The target is a lipoyl-binding domain-containing protein from Crocinitomicaceae bacterium, and the binder is a 94-residue minibinder.

Target sequence: MIKAAYNKTTHLELSQDAISKMEIVKINIEDNTVNLRIGNNKYHCKLLKKYPEENSYFIKVNGTLIELEKKNHYSDIISKISKYTNSDQKINKLVSPMPGLILEIQTKAGEKVKKDEPLIILEAMKMENVLCSPVDGIIREILVNTKQTVEKNSVLIKFDT

Starting binder sequence: GPPPRVRVRVRLEVDGEVYEFEVDMPEPEDDEPLVYAQELARAALALYRRRRGRRGPPSAEDLRVYAAVAIAALLVMLSPEELRELRRRRRRRQ

Backbone model:
Amino acid sequence: MIKAAYNKTTHLELSQDAISKMEIVKINIEDNTVNLRIGNNKYHCKLLKKYPEENSYFIKVNGTLIELEKKNHYSDIISKISKYTNSDQKINKLVSPMPGLILEIQTKAGEKVKKDEPLIILEAMKMENVLCSPVDGIIREILVNTKQTVEKNSVLIKFDT
Amino acid sequence: GPPPRVRVRVRLEVDGEVYEFEVDMPEPEDDEPLVYAQELARAALALYRRRRGRRGPPSAEDLRVYAAVAIAALLVMLSPEELRELRRRRRRRQ
């Protein structure tokens, strides 16, 4: 049994600080391997396949197989167009990017959050989607509940920034 | 305007079981690959734990999944040339 010493700073302990101190021990480009160390832990990583035109990658890390596929080149173009056409104010809300069902809310009013922190789990298109904070800020108001359906662009969270 | 967003499909195979989900997050800034990798890993871990019905503090298994996703994301974002450059800079700074 692994004995966990819980405190307010140790859950998800591969913190930004630990990852930023990551040591790359060895790189072998010919077989696409990287050996690295984070604290007392060693990781053997191998890039098994890559499909760069599809932004799809298969990686093995200490026996765990991970496939990553980055989407949204089209959404990147639309976002740039919107930037040029908007009279901008600071971002102060999280909206839903698609219709779906709120499965989980991982924050509460008054909490301080960082950009990219997961806040809401949304079920859309038979997949769970994590919606992350667009800003550093404080949760001002949560406008939805679990099991609530939402439409595209429904406001889910308002921030104080 | 709203910040650009990116959608990442993550498929994990852990002990022969497959977990698949999408993470919708703000597009990472170019000079913060470690931050991006950490946030993707947090999102992936949240969905993994939900599928497993886990509550409470992260387990050792949770931390291994988190680390695996973070490392995979970082390696995808950095070319082999960039990895060698990062290694050289860290050695010179020490």

Every structure and every effect on binding described here is computed by a prediction model; none has been measured in a laboratory.

## R42E

Q: R42 sits on the binder's first helix, where it only grazes target P118. What happens if this positive side chain becomes a negative one?

A: The mutant ranks worse than the starting design in the predictions, so R42 stays. The model doesn't settle on a reliable placement for E42, which leaves no new contacts to read. One possible reason is charge: target E117 is next to P118, and a second acid nearby would be unwelcome.

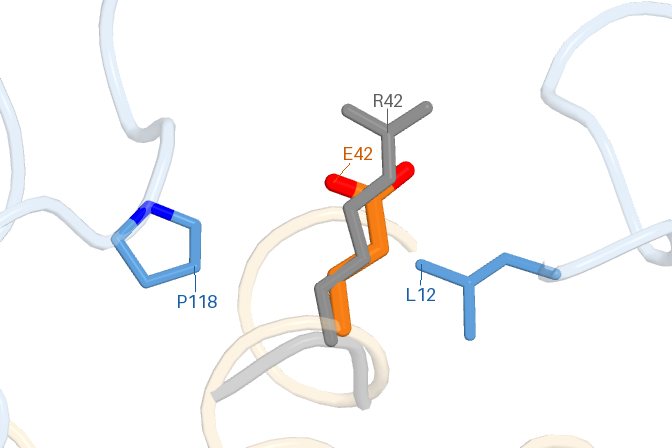
Binder R42E near target L12 and P118, with the old side chain in gray, the new one in orange and the target's residues in blue. The close-ups each come from a single predicted structure, whose polar contacts are dashed; some don't hold up in repeat predictions, and the text doesn't count them.

## V23I and L34F

Q: V23, on the binder's second strand, lightly touches target V130 and C132. L34, on helix 1, packs against target I19 and S20. What do a slightly larger aliphatic residue at 23 and an aromatic ring at 34 do together?

A: The pair is predicted to improve binding and becomes the running best. F34 keeps I19 and S20 and adds target M22, while I23 has no lasting contact. The larger ring probably covers more of this greasy patch, though the two mutations aren't separated. The pose also shifts, and binder P3 loses its contact with target I91.

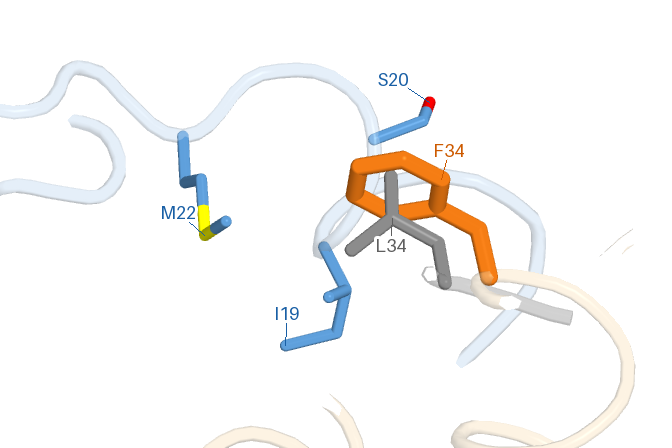
Binder L34F beside target I19, S20 and M22.

## E22A

Q: In the running best, E22 on strand 2 forms a salt bridge with target K71. What if the side chain is cut back to a methyl group?

A: The mutation is predicted to be neutral, and the running best keeps E22. A22 gives up the salt bridge, but its backbone now hydrogen-bonds with the backbones of target E128 and V130. Binder E20 and L47 also pick up contacts as the pose shifts. These gains may offset the lost charge pair.

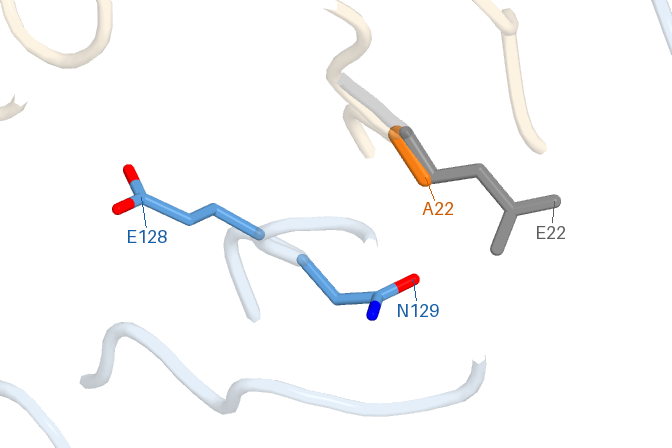
Binder E22A near target E128 and N129.

## E22P, Q38G, A67K and E82N

Q: E22 again holds target K71. On helix 1, Q38 packs on target I19, and its side chain hydrogen-bonds to the backbone of S15 and Q16. On helix 2, A67 packs on target Y43, while E82 on helix 3 only brushes K80. What if all four change?

A: Binding is predicted to be badly impaired, and none of the four is kept. No trustworthy pose emerges, so the blame can't be divided. Proline in a strand and glycine in a helix are both generally disruptive, which may be part of the problem.

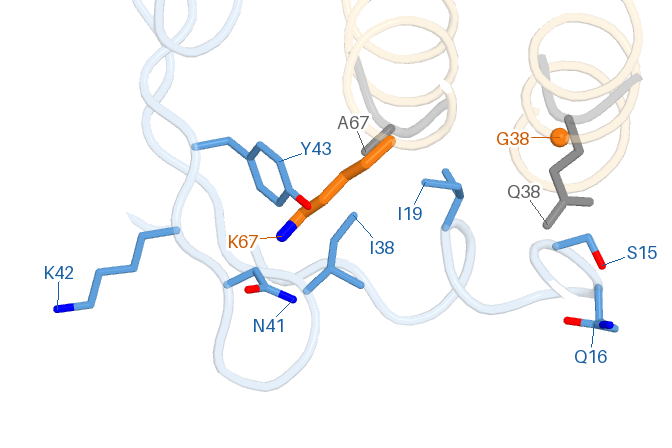
Binder Q38G and A67K near target S15, Q16, I19, I38, N41, K42 and Y43.

## V10R, F34L, E39V and R87Q

Q: V10 on strand 1 packs on target L68, F34 covers I19, S20 and M22, and R87 on helix 3 packs on I24. E39, on helix 1, has no lasting partner. How does the binder take an arginine at 10, a return to leucine at 34, a valine at 39 and a glutamine at 87?

A: It ranks far worse in the predictions, and the running best is unchanged. The interface is not modelled with confidence. Placing a charge where V10 meets greasy L68 is a plausible fault, but the other three mutations can't be cleared.

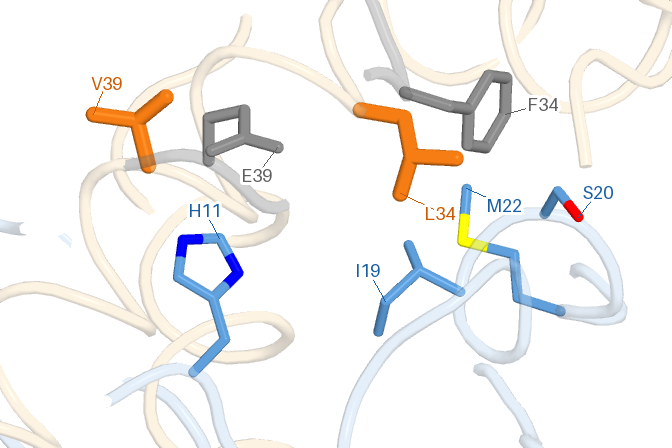
Binder F34L and E39V near target H11, I19, S20 and M22.

## E13W, F21M, L45V and S79I

Q: E13, on strand 1, pairs backbone to backbone with target L65. F21 on strand 2 has no steady contact, L45 on helix 1 skims target L12, and S79, in a loop, skims Y84. What do a large aromatic at 13 and three hydrophobic swaps bring?

A: Very little: the set is predicted to be neutral and isn't carried forward. W13 keeps the backbone pairing and spreads over target F58, L65, I66, E67 and P118, and I79 reaches L47. Meanwhile, F34 loses M22, and R84 and R87 lose I27 and I24. The new contacts may simply be paid for by those losses.

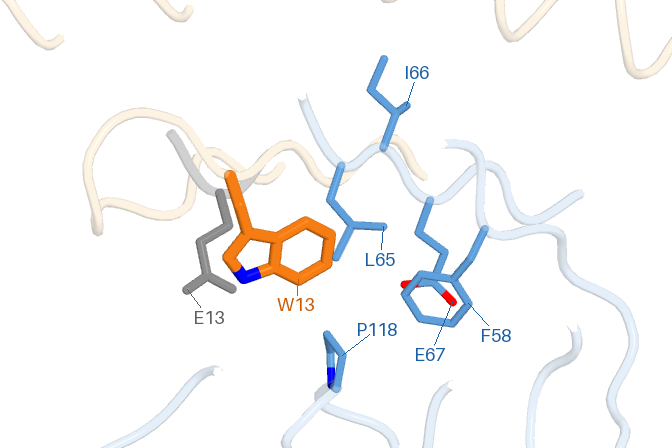
Binder E13W among target F58, L65, I66, E67 and P118.

## A46L

Q: A46 is on helix 1 and has no steady contact with the target. Does a longer hydrophobic side chain find something to hold?

A: This single mutation is predicted to be beneficial, and L46 joins the running best. It packs on target Q106 and I121, probably because leucine is long enough to reach a surface that alanine misses. With the shifted pose, E22 regains M127 and its backbone bond to E128, while a few contacts from helices 2 and 3 disappear.

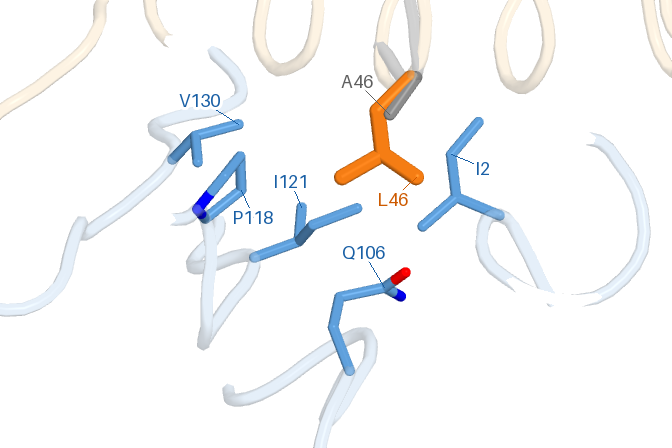
Binder A46L near target I2, Q106, P118, I121 and V130.

## V6Y and L12W

Q: V6 and L12 both lie on strand 1, packing on target K70 and I66 respectively. Can both positions take a big aromatic?

A: The double mutant ranks far worse in the predictions and is set aside. Locally, little seems wrong: Y6 still packs on K70 and adds N72, and W12 still packs on I66. The whole pose is different, however. Bulk along this strand may push the binder out of place, but the contacts don't show which residue is responsible.

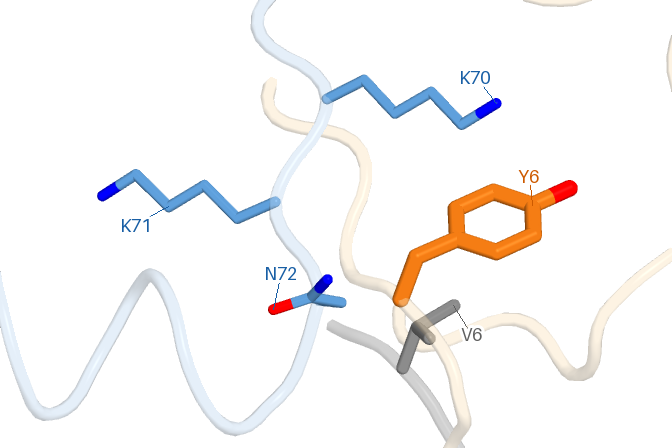
Binder V6Y near target K70, K71 and N72.

## E22A and Q38D

Q: In the running best, E22 bridges to target K71, packs on M127 and pairs its backbone with E128 and V130. Q38 packs on Q16 and I19, and its side chain hydrogen-bonds to Q16's backbone. What if E22 is trimmed while Q38 becomes an acid?

A: Binding is predicted to be severely impaired, so both original residues remain. A22 is left without a steady contact, and D38 keeps only its packing on Q16. Nearby, D24 loses its backbone bond with target C132. Losing the charge pair with K71 may contribute, but E22A alone looked neutral in an earlier background, so the cause stays open.

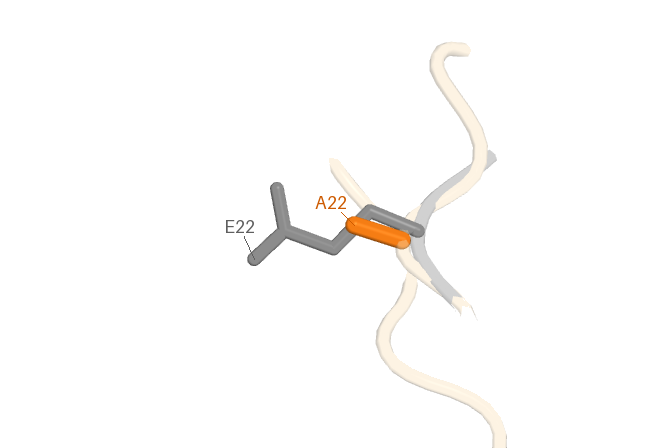
Binder E22A, with no target residue close enough to be drawn.

## R11K and E27R

Q: R11, on strand 1, pairs backbone to backbone with target E67. E27, in the loop after strand 2, lies lightly against target K115. One mutation keeps its charge and the other reverses it. How do they fare?

A: The mutant ranks far worse in the predictions, and neither mutation is kept. There is no dependable pose to interpret. R27 would bring a positive charge towards positive K115, a likely source of repulsion, but R11K hasn't been tested apart from it.

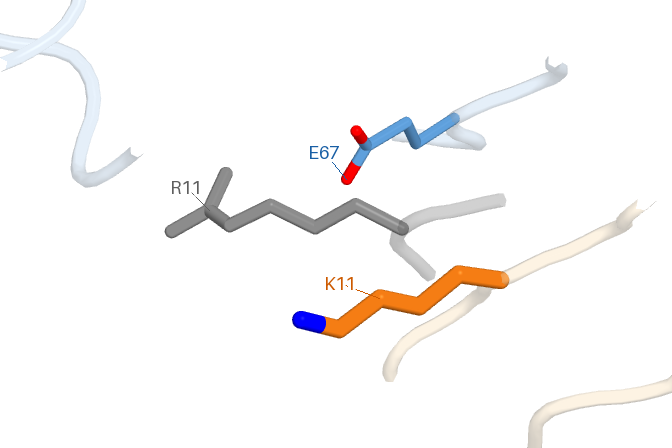
Binder R11K near target E67.

## E22A, E29R, L46A and P58A

Q: E22 has its full set of contacts with target K71, M127, E128 and V130. E29, in a loop, forms a salt bridge with K115, and L46 packs on Q106 and I121. P58, in another loop, has no lasting contact. What if three become alanine and E29 becomes arginine?

A: The combination is predicted to be strongly deleterious, and the running best stands. The model can't place this interface reliably. E29R swaps an attraction to K115 for a likely repulsion, and L46A removes a side chain that helped when added alone. Their separate shares are unknown.

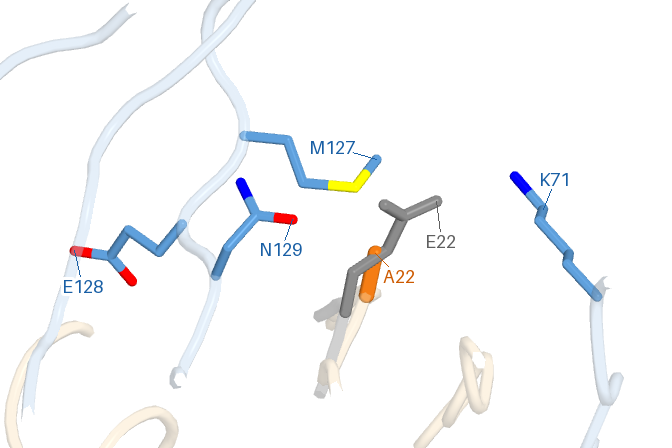
Binder E22A near target K71, M127, E128 and N129.

## R9K and L45I

Q: R9, on strand 1, forms salt bridges with target E67 and E69 and pairs its backbone with E69, despite having positive K71 close by. L45, on helix 1, barely meets target Y6. Are these two conservative swaps tolerated?

A: Not according to the predictions, which rank the mutant far worse; R9 and L45 stay. No confident interface is modelled. Lysine keeps the positive charge that E67 and E69 should favor, so charge alone doesn't explain the result, and the contacts offer no better answer.

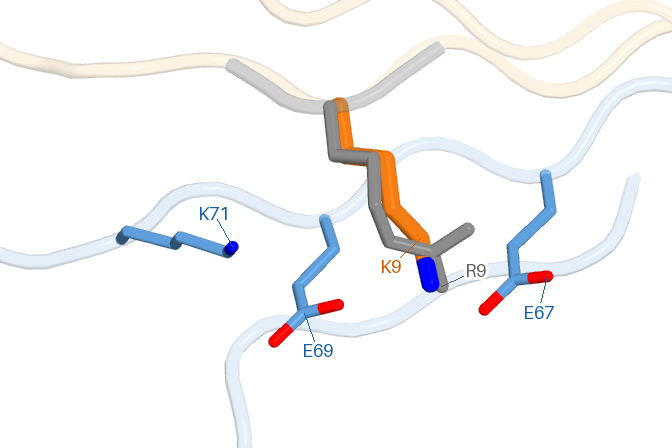
Binder R9K near target E67, E69 and K71.

## R9A, R11I, R42I and R55E

Q: R9 bridges to target E67 and E69, and R11 pairs its backbone with E67. R42 now forms a salt bridge with E117 and packs on P118, while R55, in a loop, touches nothing steadily. What if all four arginines go?

A: Binding is predicted to be greatly impaired, and all four arginines are retained. The pose is again unreliable. Removing positive charge opposite target E67, E69 and E117 is a reasonable suspect, although the mutations can't be judged one by one.

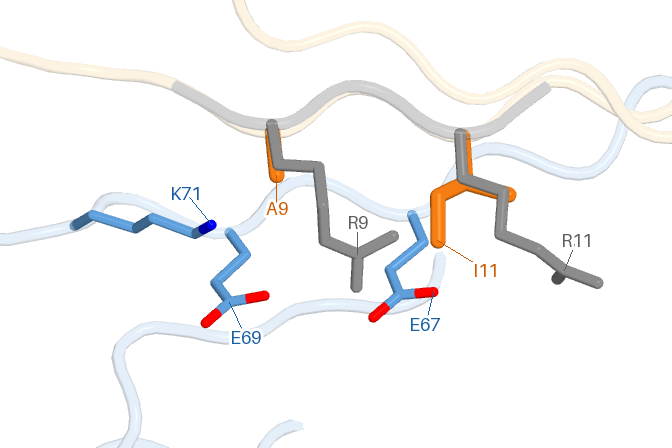
Binder R9A and R11I near target E67, E69 and K71.

## E39R and A73V

Q: E39, on helix 1, packs on target D116, acid against acid. A73, on helix 2, just touches L68. What do a reversed charge at 39 and a little extra bulk at 73 do?

A: The mutant ranks better in the predictions and becomes the running best. R39 still packs on D116 and now forms a salt bridge with it, while V73 touches L68 as lightly as before. Opposite charges probably suit this spot better, though A73V can't be ruled out as a contributor.

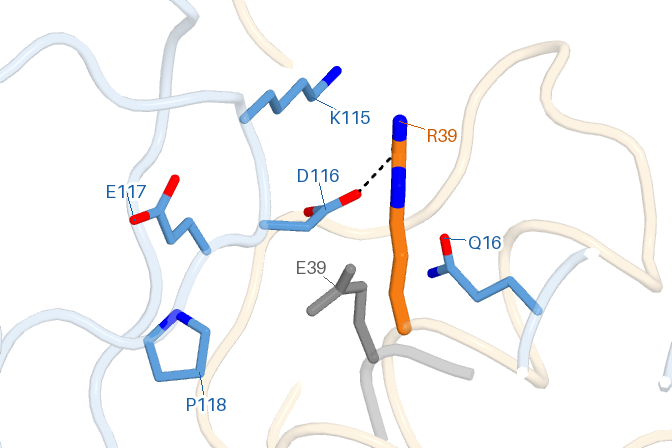
Binder E39R near target Q16, K115, D116, E117 and P118.

## V8I, L63R, R84A and R87L

Q: V8, on strand 1, brushes target L68 and E69, and L63, on helix 2, has no steady contact. On helix 3, R84 packs on I27 and I29, and R87 on I24. What if L63 gains a charge while the two arginines lose theirs?

A: The set is predicted to improve binding, and all four mutations enter the running best. R63 packs on target D17 and forms a salt bridge with it. L87 packs on M22 and I24, whereas A84 keeps only light contacts and I8 just brushes E69. Charge facing D17 and grease facing M22 and I24 look like sensible matches, but no single mutation earns the credit.

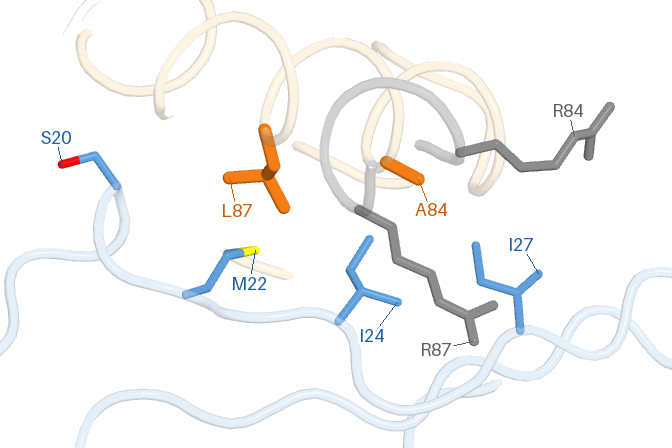
Binder R87L and R84A near target S20, M22, I24 and I27.

## I8M, A43V, Y66I and R90N

Q: I8 barely meets target E69, and A43, on helix 1, lightly touches P118, V130 and C132. Y66, on helix 2, packs on L14, D17 and I19, and R90, on helix 3, hydrogen-bonds to S20. What if all four change?

A: Binding is predicted to be much impaired, and none is adopted. M8 gains packing on L68, E69 and K70, and V43 packs on V130. But I66 trades D17 and I19 for L12 and E13, and N90 loses the bond to S20. Losing the aromatic ring and the longer polar side chain may outweigh the gains.

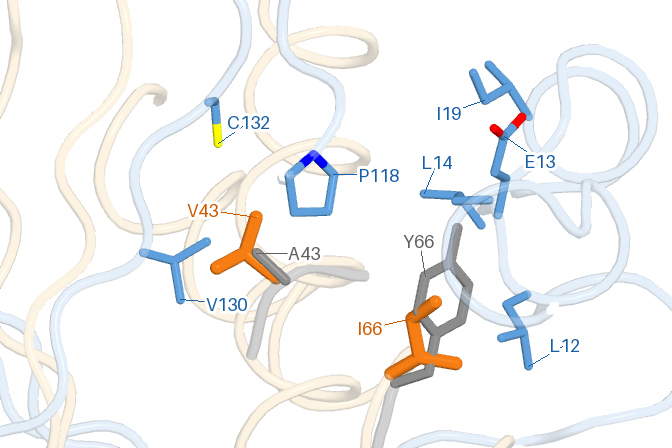
Binder Y66I and A43V near target L12, E13, L14, I19, P118, V130 and C132.

## R7E

Q: R7, on strand 1, pairs backbone to backbone with target K71 and packs on M98. Would an acid do better beside that lysine?

A: The mutation is predicted to be deleterious, so R7 stays. E7 keeps the backbone pairing and packs on K71, but the contact with M98 goes. Binder Q38 and R39 also lose hydrogen bonds to the target's backbone. The shorter side chain may no longer reach M98; the more distant losses have no obvious explanation.

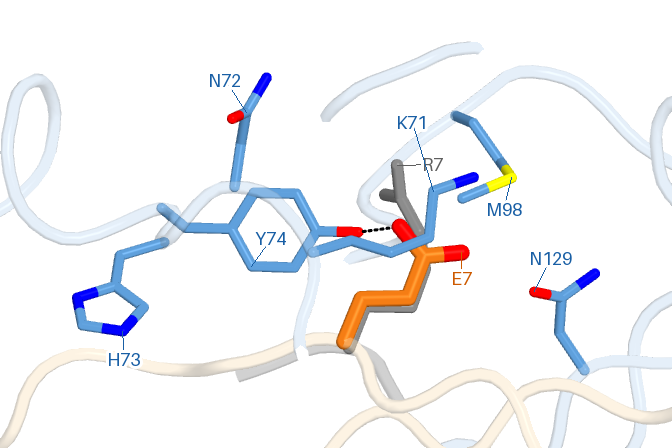
Binder R7E near target K71, N72, H73, Y74, M98 and N129.

## The overall best

The best design overall is the mutant that added V8I, L63R, R84A and R87L to the earlier gains. It is predicted to rank far better than the starting design.

Final binder sequence: GPPPRVRIRVRLEVDGEVYEFEIDMPEPEDDEPFVYAQRLARAALLLYRRRRGRRGPPSAEDRRVYAAVAIAVLLVMLSPEELAELLRRRRRRQ

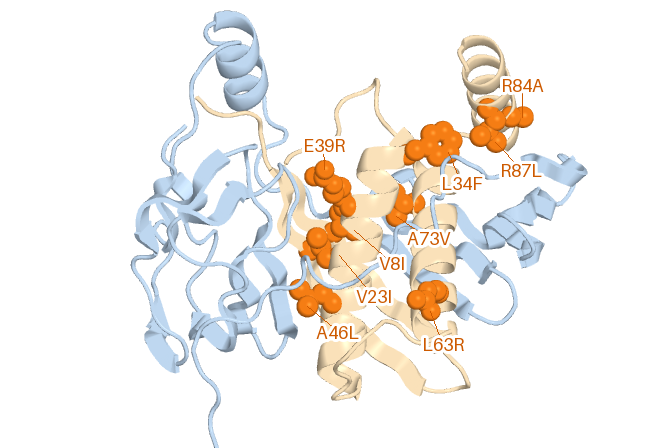
The whole final complex, with the target in pale blue, the binder in pale orange and the side chains that differ from the start as orange spheres.

## What this target wants from a binder

The predictions favor a binder whose first two strands pair with the target's strands around E67 to K71 and E128 to C132. Along strand 1, they favor modest hydrophobics at V6, V10 and L12, and arginine at R7 and R9. E22 and E29 suit target K71 and K115, although E22A alone was predicted to be neutral.

Helix 1 calls for hydrophobic reach: L46 has the clearest support, having been tested alone, while F34 covers I19, S20 and M22. Positive charge fits at R39 and R42, near D116 and E117. On helix 2, small or aliphatic residues such as A68, I71 and V76 fill a greasy surface, Y66 packs by I19, and R63 answers D17. On helix 3, L83 and L87 face M22 and I24.

The predictions advise against an acid at 7 or 42, each tested alone. With less certainty, because the mutations came together, they also advise against replacing R9, putting aromatics at both 6 and 12, or turning E27 or E29 positive near K115.